Q: The site features a methionine whose backbone pairs with a loop of the binder. The target is a DUF427 domain-containing protein from Maritalea: MINDIAPNARSVFADAIVRNPRNRDHYMHIQPVGVLVEIYVVDELIAQSEQAVWLQETGKTIYPPRIYLPKTDLRQELSVLDKKTHCPLKGDASYYSYYGKEIAWSYDIPFNFARTIKGLVSYWPERVRMEIGV

The starting binder is a nanobody, numbered sequentially rather than by an antibody scheme: QVQLQESGGGLVQAGGSLRLSCAASGRISINYLIGWFRQAPGKEREFVAAVFWYLGNTYNADSVKGRFTISRDNAKNTVSLQMNSLKPEDTAVYYCAAGVMLFSGEFEPAYWGQGTQVTVSS

Computed backbone of the complex, before any changes:
Amino acid sequence: MINDIAPNARSVFADAIVRNPRNRDHYMHIQPVGVLVEIYVVDELIAQSEQAVWLQETGKTIYPPRIYLPKTDLRQELSVLDKKTHCPLKGDASYYSYYGKEIAWSYDIPFNFARTIKGLVSYWPERVRMEIGV
Amino acid sequence: QVQLQESGGGLVQAGGSLRLSCAASGRISINYLIGWFRQAPGKEREFVAAVFWYLGNTYNADSVKGRFTISRDNAKNTVSLQMNSLKPEDTAVYYCAAGVMLFSGEFEPAYWGQGTQVTVSS
């Protein structure tokens, strides 16, 4: 029941550009990873998905590319942190911890023009290990 | 564990070219960069160029833009650095490195090769 609450977060993606309508120089390119992706903390599997996407954001600077996975593909429960940030392209971000360590964020209510990222979770690259699954 | 082995270093005259290669073995994480740092005698190791192994995006230090080109061949598990228009100040030990890009945009290597010497003579 709880594992499939956000079917909109399931990544059935074409390659796409999402652009901030108020700033044409602020946009993101979303494209499928195309393979099984696994997220680990130490040796514990946190998430596993064939629906992962690359998100490449350009704005005042070029941001590092990020991998996003549907929240419905989490294999462990994450704790919500009392931390919020705002992106003029994506909306408000929520942050998550696992065993006391902040590892992830999501945009659960993105702007309508950025709805493609609704229910997707990304991870701090220095705090998780990301593998191609076999 | 990722293991990295450089090759292709050597002596070349100023204005010449060299191509460095880095053979990678082991499991390369999907979000890893593989790239090059260099260290001249008495100087700190400095970033040269990197490529996202799976995604293919490339990044170059300003000092080498237009002269050096990084590329990858995932079928051969290699990353190459084509170095053109070489200058004496490019003389250094060149290290292959693999790791993640931090949220700040900085390349943070977790694995290093042994290094290969590049010497550019006048």

How do they meet?

A: CDR1 lies along the target strand bearing that methionine, Met130. CDR2 covers target Trp54, Gln56 and Pro65, while CDR3 reaches Pro64 and the loop from Trp124 to Glu126. All structures and outcomes here are computed, and none is confirmed by experiment.

Q: If we introduce F103R, should we expect the binder to improve?

A: Yes, improvement is expected. In CDR3, Phe103 rests against target Arg66, Trp105 and Trp124. Arginine keeps the Trp124 contact and forms a salt bridge with Glu126, though near the target's positive Lys83 and Arg127. These charged surroundings may suit a flexible polar side chain better than an aromatic ring. F103R enters the working design.

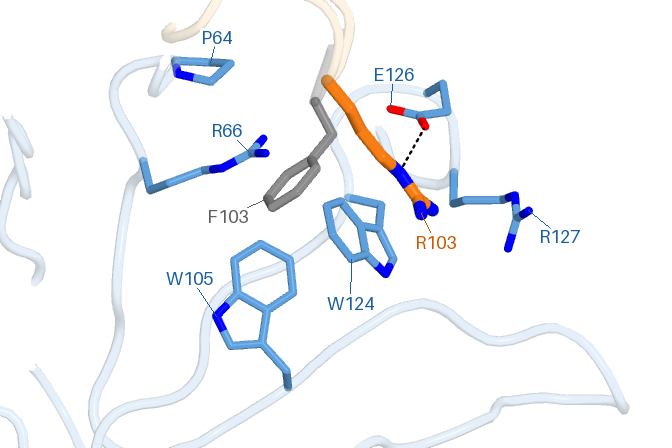
F103R, with the old side chain gray, the new one orange, and target residues including Arg66, Trp124 and Glu126 blue. Each close-up shows one of several predicted models, with close polar atoms joined by dashes; a bond that most other predictions lack is treated as absent in the text.

Q: Quick check on F52I: gain, loss, or wash?

A: A predicted loss. Phe52 in CDR2 lies against target Pro65, and so does isoleucine. A flat aromatic face may fit the proline ring better than a branched chain does.

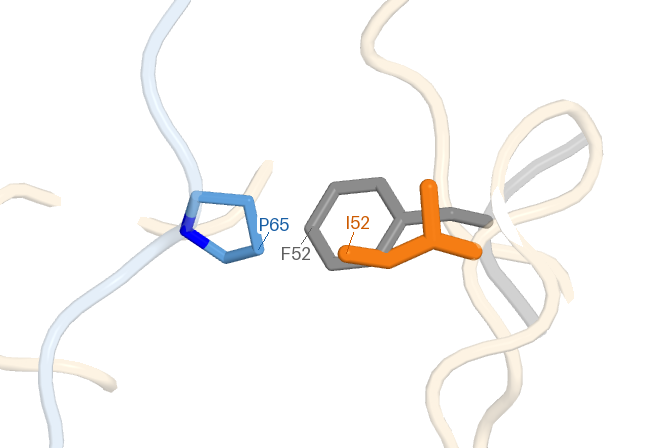
F52I beside target Pro65.

Q: Is R103E a good or bad idea for binding?

A: Neither, really: predicted binding holds steady. Glutamate loses the salt bridge to target Glu126 but still leans on Trp124, suggesting that positive charge is not essential here. The working design keeps Arg103.

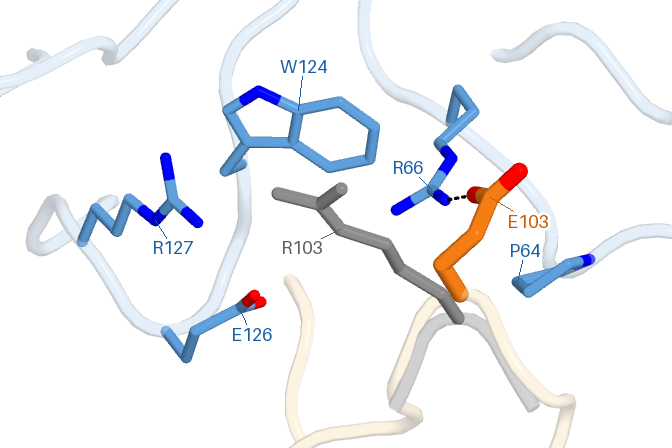
R103E near target Arg66, Trp124 and Glu126.

Q: How does I30A compare with the working design?

A: It probably underperforms by a wide margin. Ile30 in CDR1 nestles among target Ile67, Met130 and Ile132 and makes the backbone hydrogen bond with Met130. With alanine, the binder cannot be placed reliably. The larger side chain likely fills a hydrophobic patch and steadies the backbone pairing.

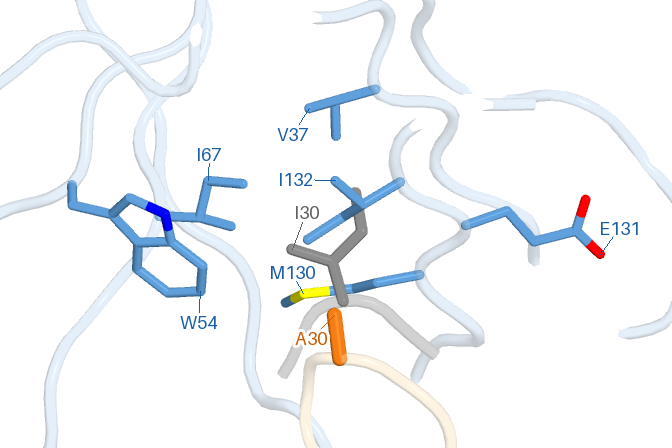
I30A among target Ile67, Met130 and Ile132.

Q: Would F52Q compromise the binder's hold?

A: Yes, the predicted hold weakens. Glutamine only grazes target Trp54 and Pro65, whereas phenylalanine sits against the proline. A new hydrogen bond from binder Ser29 to the backbone of target Met130 apparently fails to compensate.

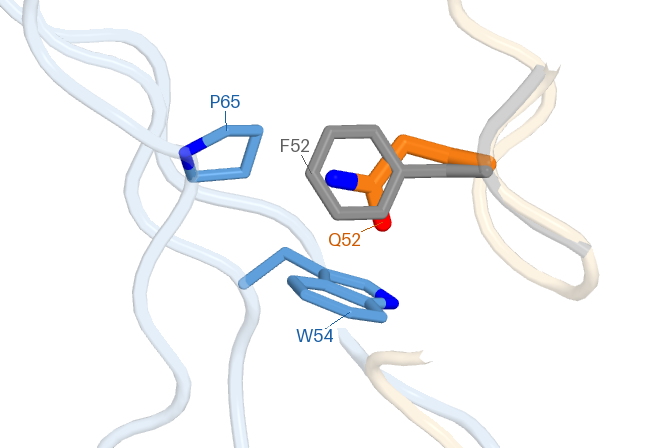
F52Q beside target Trp54 and Pro65.

Q: Should we expect an improvement from Y59F?

A: No, expect a decline. Either ring at this CDR2 position only brushes target Pro65, so the contacts do not explain the cost of removing the hydroxyl.

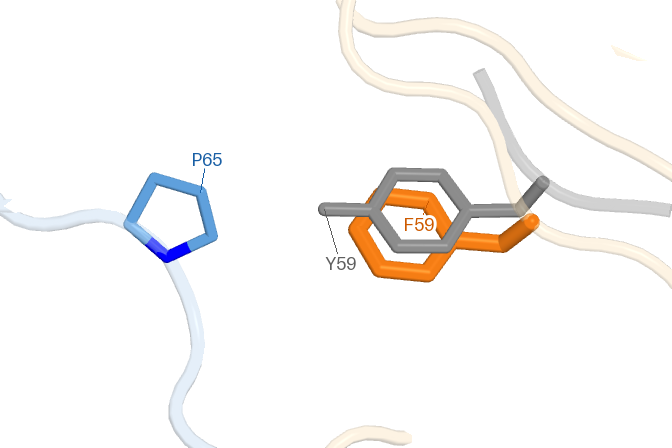
Y59F near target Pro65.

Q: Gain, loss, or wash for I28R?

A: A loss is predicted. Ile28 in CDR1 has no lasting contact with the target, while arginine lies against target Ile132 and hydrogen-bonds to its backbone. The added contacts bring no benefit, perhaps because isoleucine helps shape its own loop.

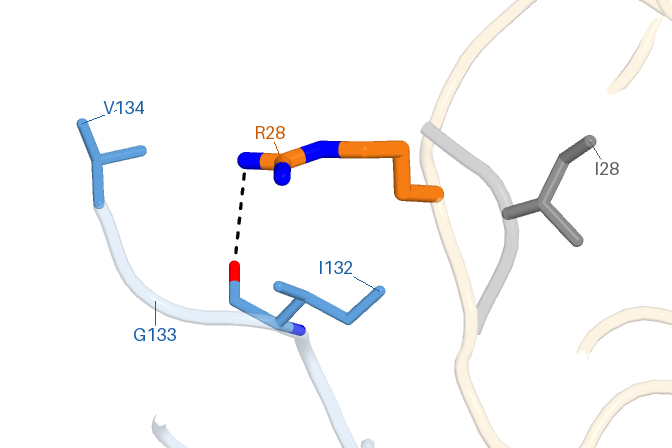
I28R near target Ile132, Gly133 and Val134.

Q: And R103Q, good idea or bad?

A: Neither, as modelled binding stays about level. Glutamine trades the salt bridge with target Glu126 for a hydrogen bond to Arg66. Arginine, glutamate and glutamine all reach target Trp124, so length with a polar tip may be what counts. Arg103 stays.

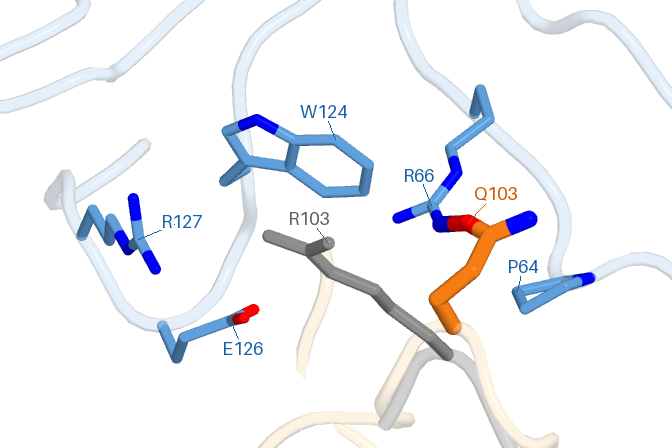
R103Q with target Arg66, Trp124 and Glu126.

Q: Evaluate G105Q against the working design.

A: It probably underperforms. Gly105 in CDR3 skims target Ile62, whereas glutamine settles against Pro64. A long polar side chain may be a poor match for this nonpolar stretch of loop.

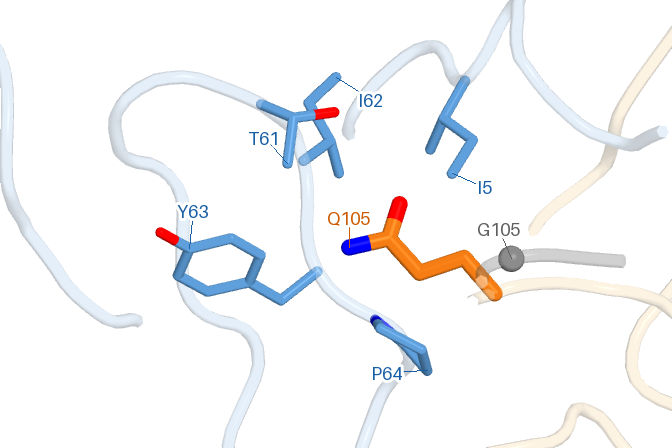
G105Q beside target Ile62, Tyr63 and Pro64.

Q: Is Y59S likely to loosen the binder's grip?

A: Yes, and the predicted loss is large. Serine gives up the tyrosine's faint contact with target Pro65, although binder Ser29 gains a hydrogen bond to the target's Met130 backbone. So light a contact hardly explains the drop; Tyr59 may instead support the shape of CDR2.

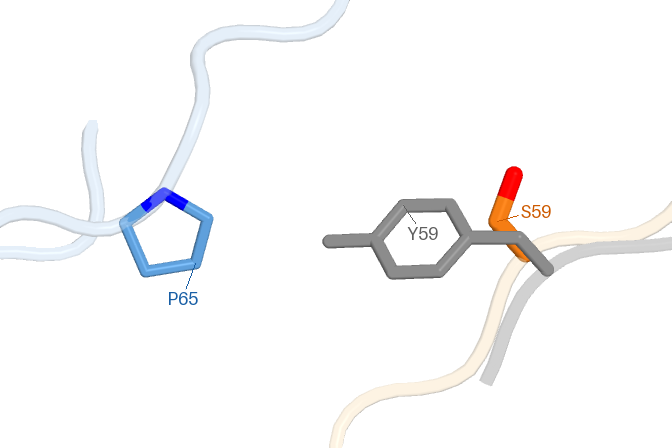
Y59S near target Pro65.

Q: If we introduce S104G+G105A, should the binder improve?

A: Yes, improvement is expected. Both original CDR3 residues only graze target Ile62. Now Gly104 makes no lasting contact, while Ala105 sets its methyl group against Ile62. That small hydrophobic contact may help, as may glycine's backbone freedom, but no variant separates the two. Both mutations join F103R in the working design.

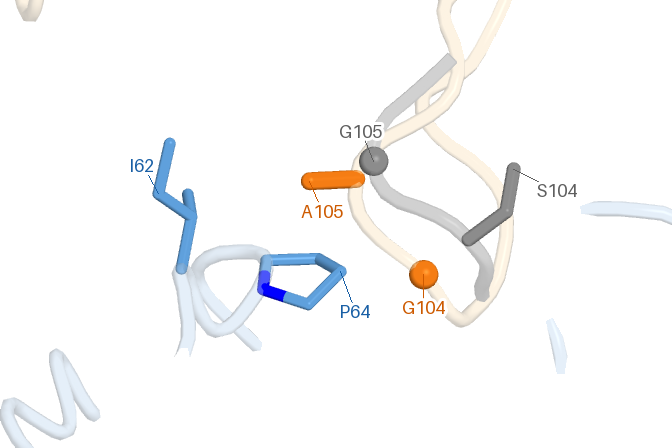
S104G+G105A beside target Ile62 and Pro64.

Q: Quick check on R27M: gain, loss, or wash?

A: A large predicted loss. Arg27 in CDR1 lies against target Glu131, forms a salt bridge with it and hydrogen-bonds to the Ile132 backbone. The variant has no dependable binding arrangement, plausibly because methionine offers length without the charged, hydrogen-bonding tip.

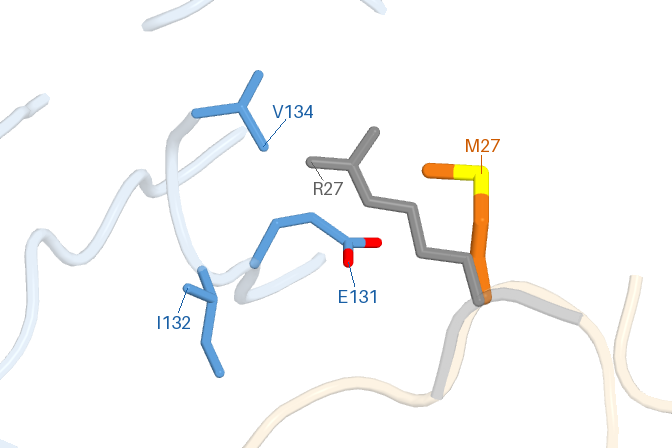
R27M laid onto the earlier design's pose, near target Glu131, Ile132 and Val134.

Q: Is F52M+R103P good or bad for binding?

A: Bad: predicted binding drops. Met52 keeps the contact with target Pro65 and adds Trp54. Pro103 only brushes target Pro64, Arg66 and Trp124, where arginine rests against Trp124. Either mutation could be responsible, and neither is kept.

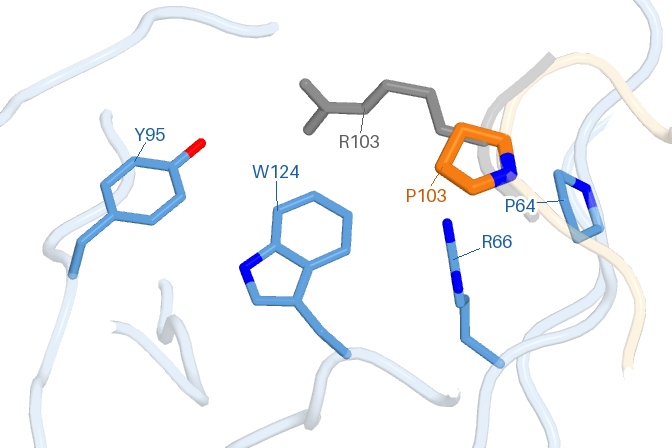
R103P near target Pro64, Arg66 and Trp124.

Q: How does W53Y fare against the working design?

A: It probably outperforms it. Neither residue at this CDR2 position holds a contact with the target, but binder Ser29 gains a hydrogen bond to target Glu131, and binder Ile30 now reaches target Val33. The effect looks indirect, with the smaller ring perhaps letting CDR1 settle. W53Y is carried forward.

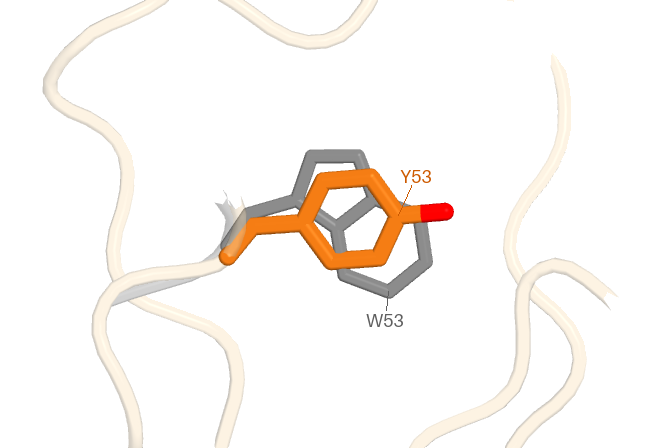
W53Y, with no target residue close enough to be drawn.

Q: Would Y54V compromise the hold on the target?

A: Yes, the predicted hold weakens sharply. Tyr54 in CDR2 leans on target Ile132, which valine does not reach. The new contacts from binder Ser29 and Ile30 also disappear, suggesting that the ring helps seat CDR1 as well.

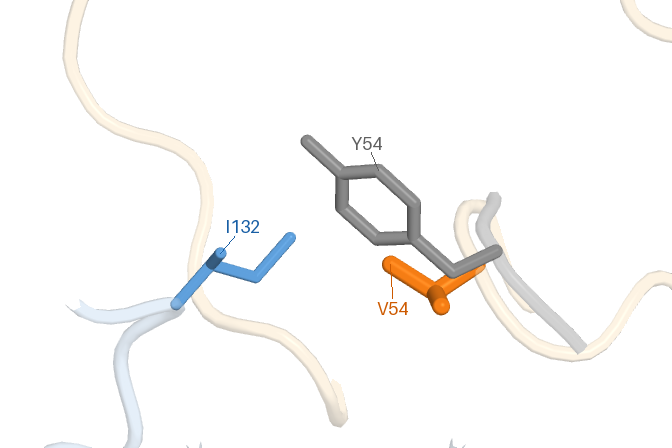
Y54V near target Ile132.

Q: Should we expect R27N to improve the binder?

A: No, expect a steep decline. The binder has no trustworthy placement. Asparagine can form hydrogen bonds, but it is probably too short, and lacks the charge, to replace arginine's links to target Glu131 and the Ile132 backbone.

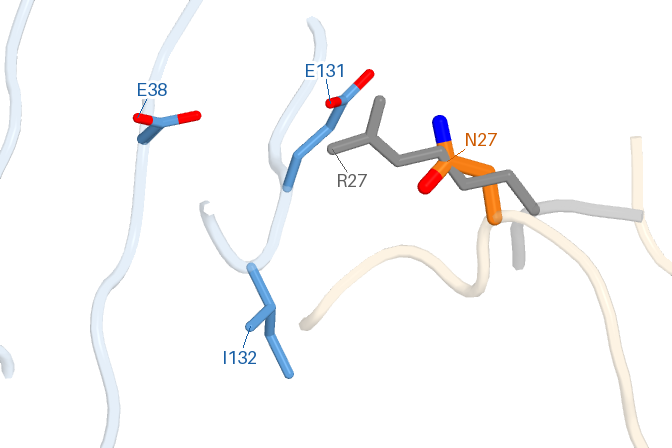
R27N near target Glu38, Glu131 and Ile132.

Q: R103W: gain, loss, or wash?

A: A large loss is predicted. Arg103 lies against target Trp124, whereas the tryptophan variant finds no reliable fit. Together with the poorer showing of phenylalanine, this suggests that bulky aromatic rings suit the spot badly.

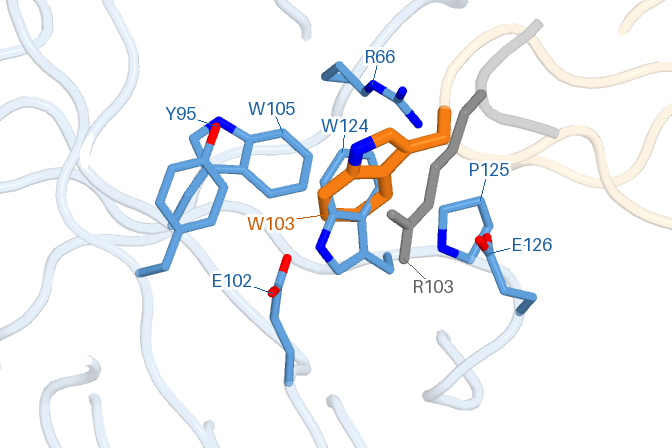
R103W laid onto the earlier design's pose, near target Arg66, Trp105 and Trp124.

Q: Which design comes out best overall?

A: The one carrying W53Y+F103R+S104G+G105A, which is predicted to be far better than the start and has a confidently modelled interface: QVQLQESGGGLVQAGGSLRLSCAASGRISINYLIGWFRQAPGKEREFVAAVFYYLGNTYNADSVKGRFTISRDNAKNTVSLQMNSLKPEDTAVYYCAAGVMLRGAEFEPAYWGQGTQVTVSS

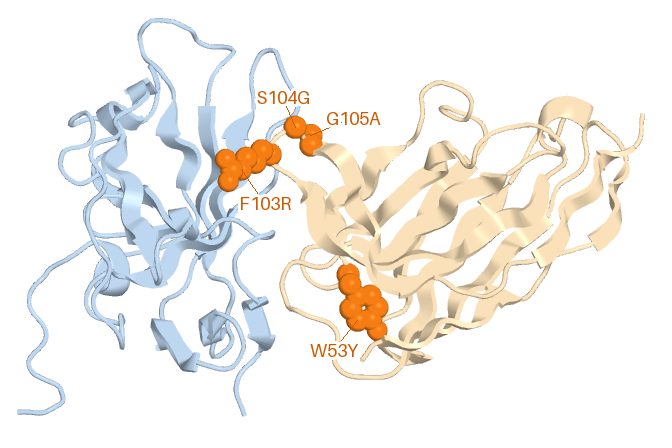
The final complex, with the target pale blue, the binder pale orange and the side chains that differ from the start as orange spheres.

Q: What does this target want from a binder?

A: The predictions favor a firm hold on the target strand from Met130 to Ile132. The binder supplies it through Arg27, long and positive, at Glu131; Ile30 in the hydrophobic patch; and the Tyr54 ring against Ile132. Near target Pro65 they favor the binder's aromatic Phe52 and Tyr59. Binder Ile28 and Tyr53 are preferred even without direct contacts.

In CDR3, they favor a long polar side chain at 103, charged or neutral, against target Trp124, and the small pair Gly104 and Ala105 near target Ile62. They argue against aromatic rings at binder position 103, glutamine at 105, a neutral residue at 27, and smaller side chains at 30, 52, 54 or 59.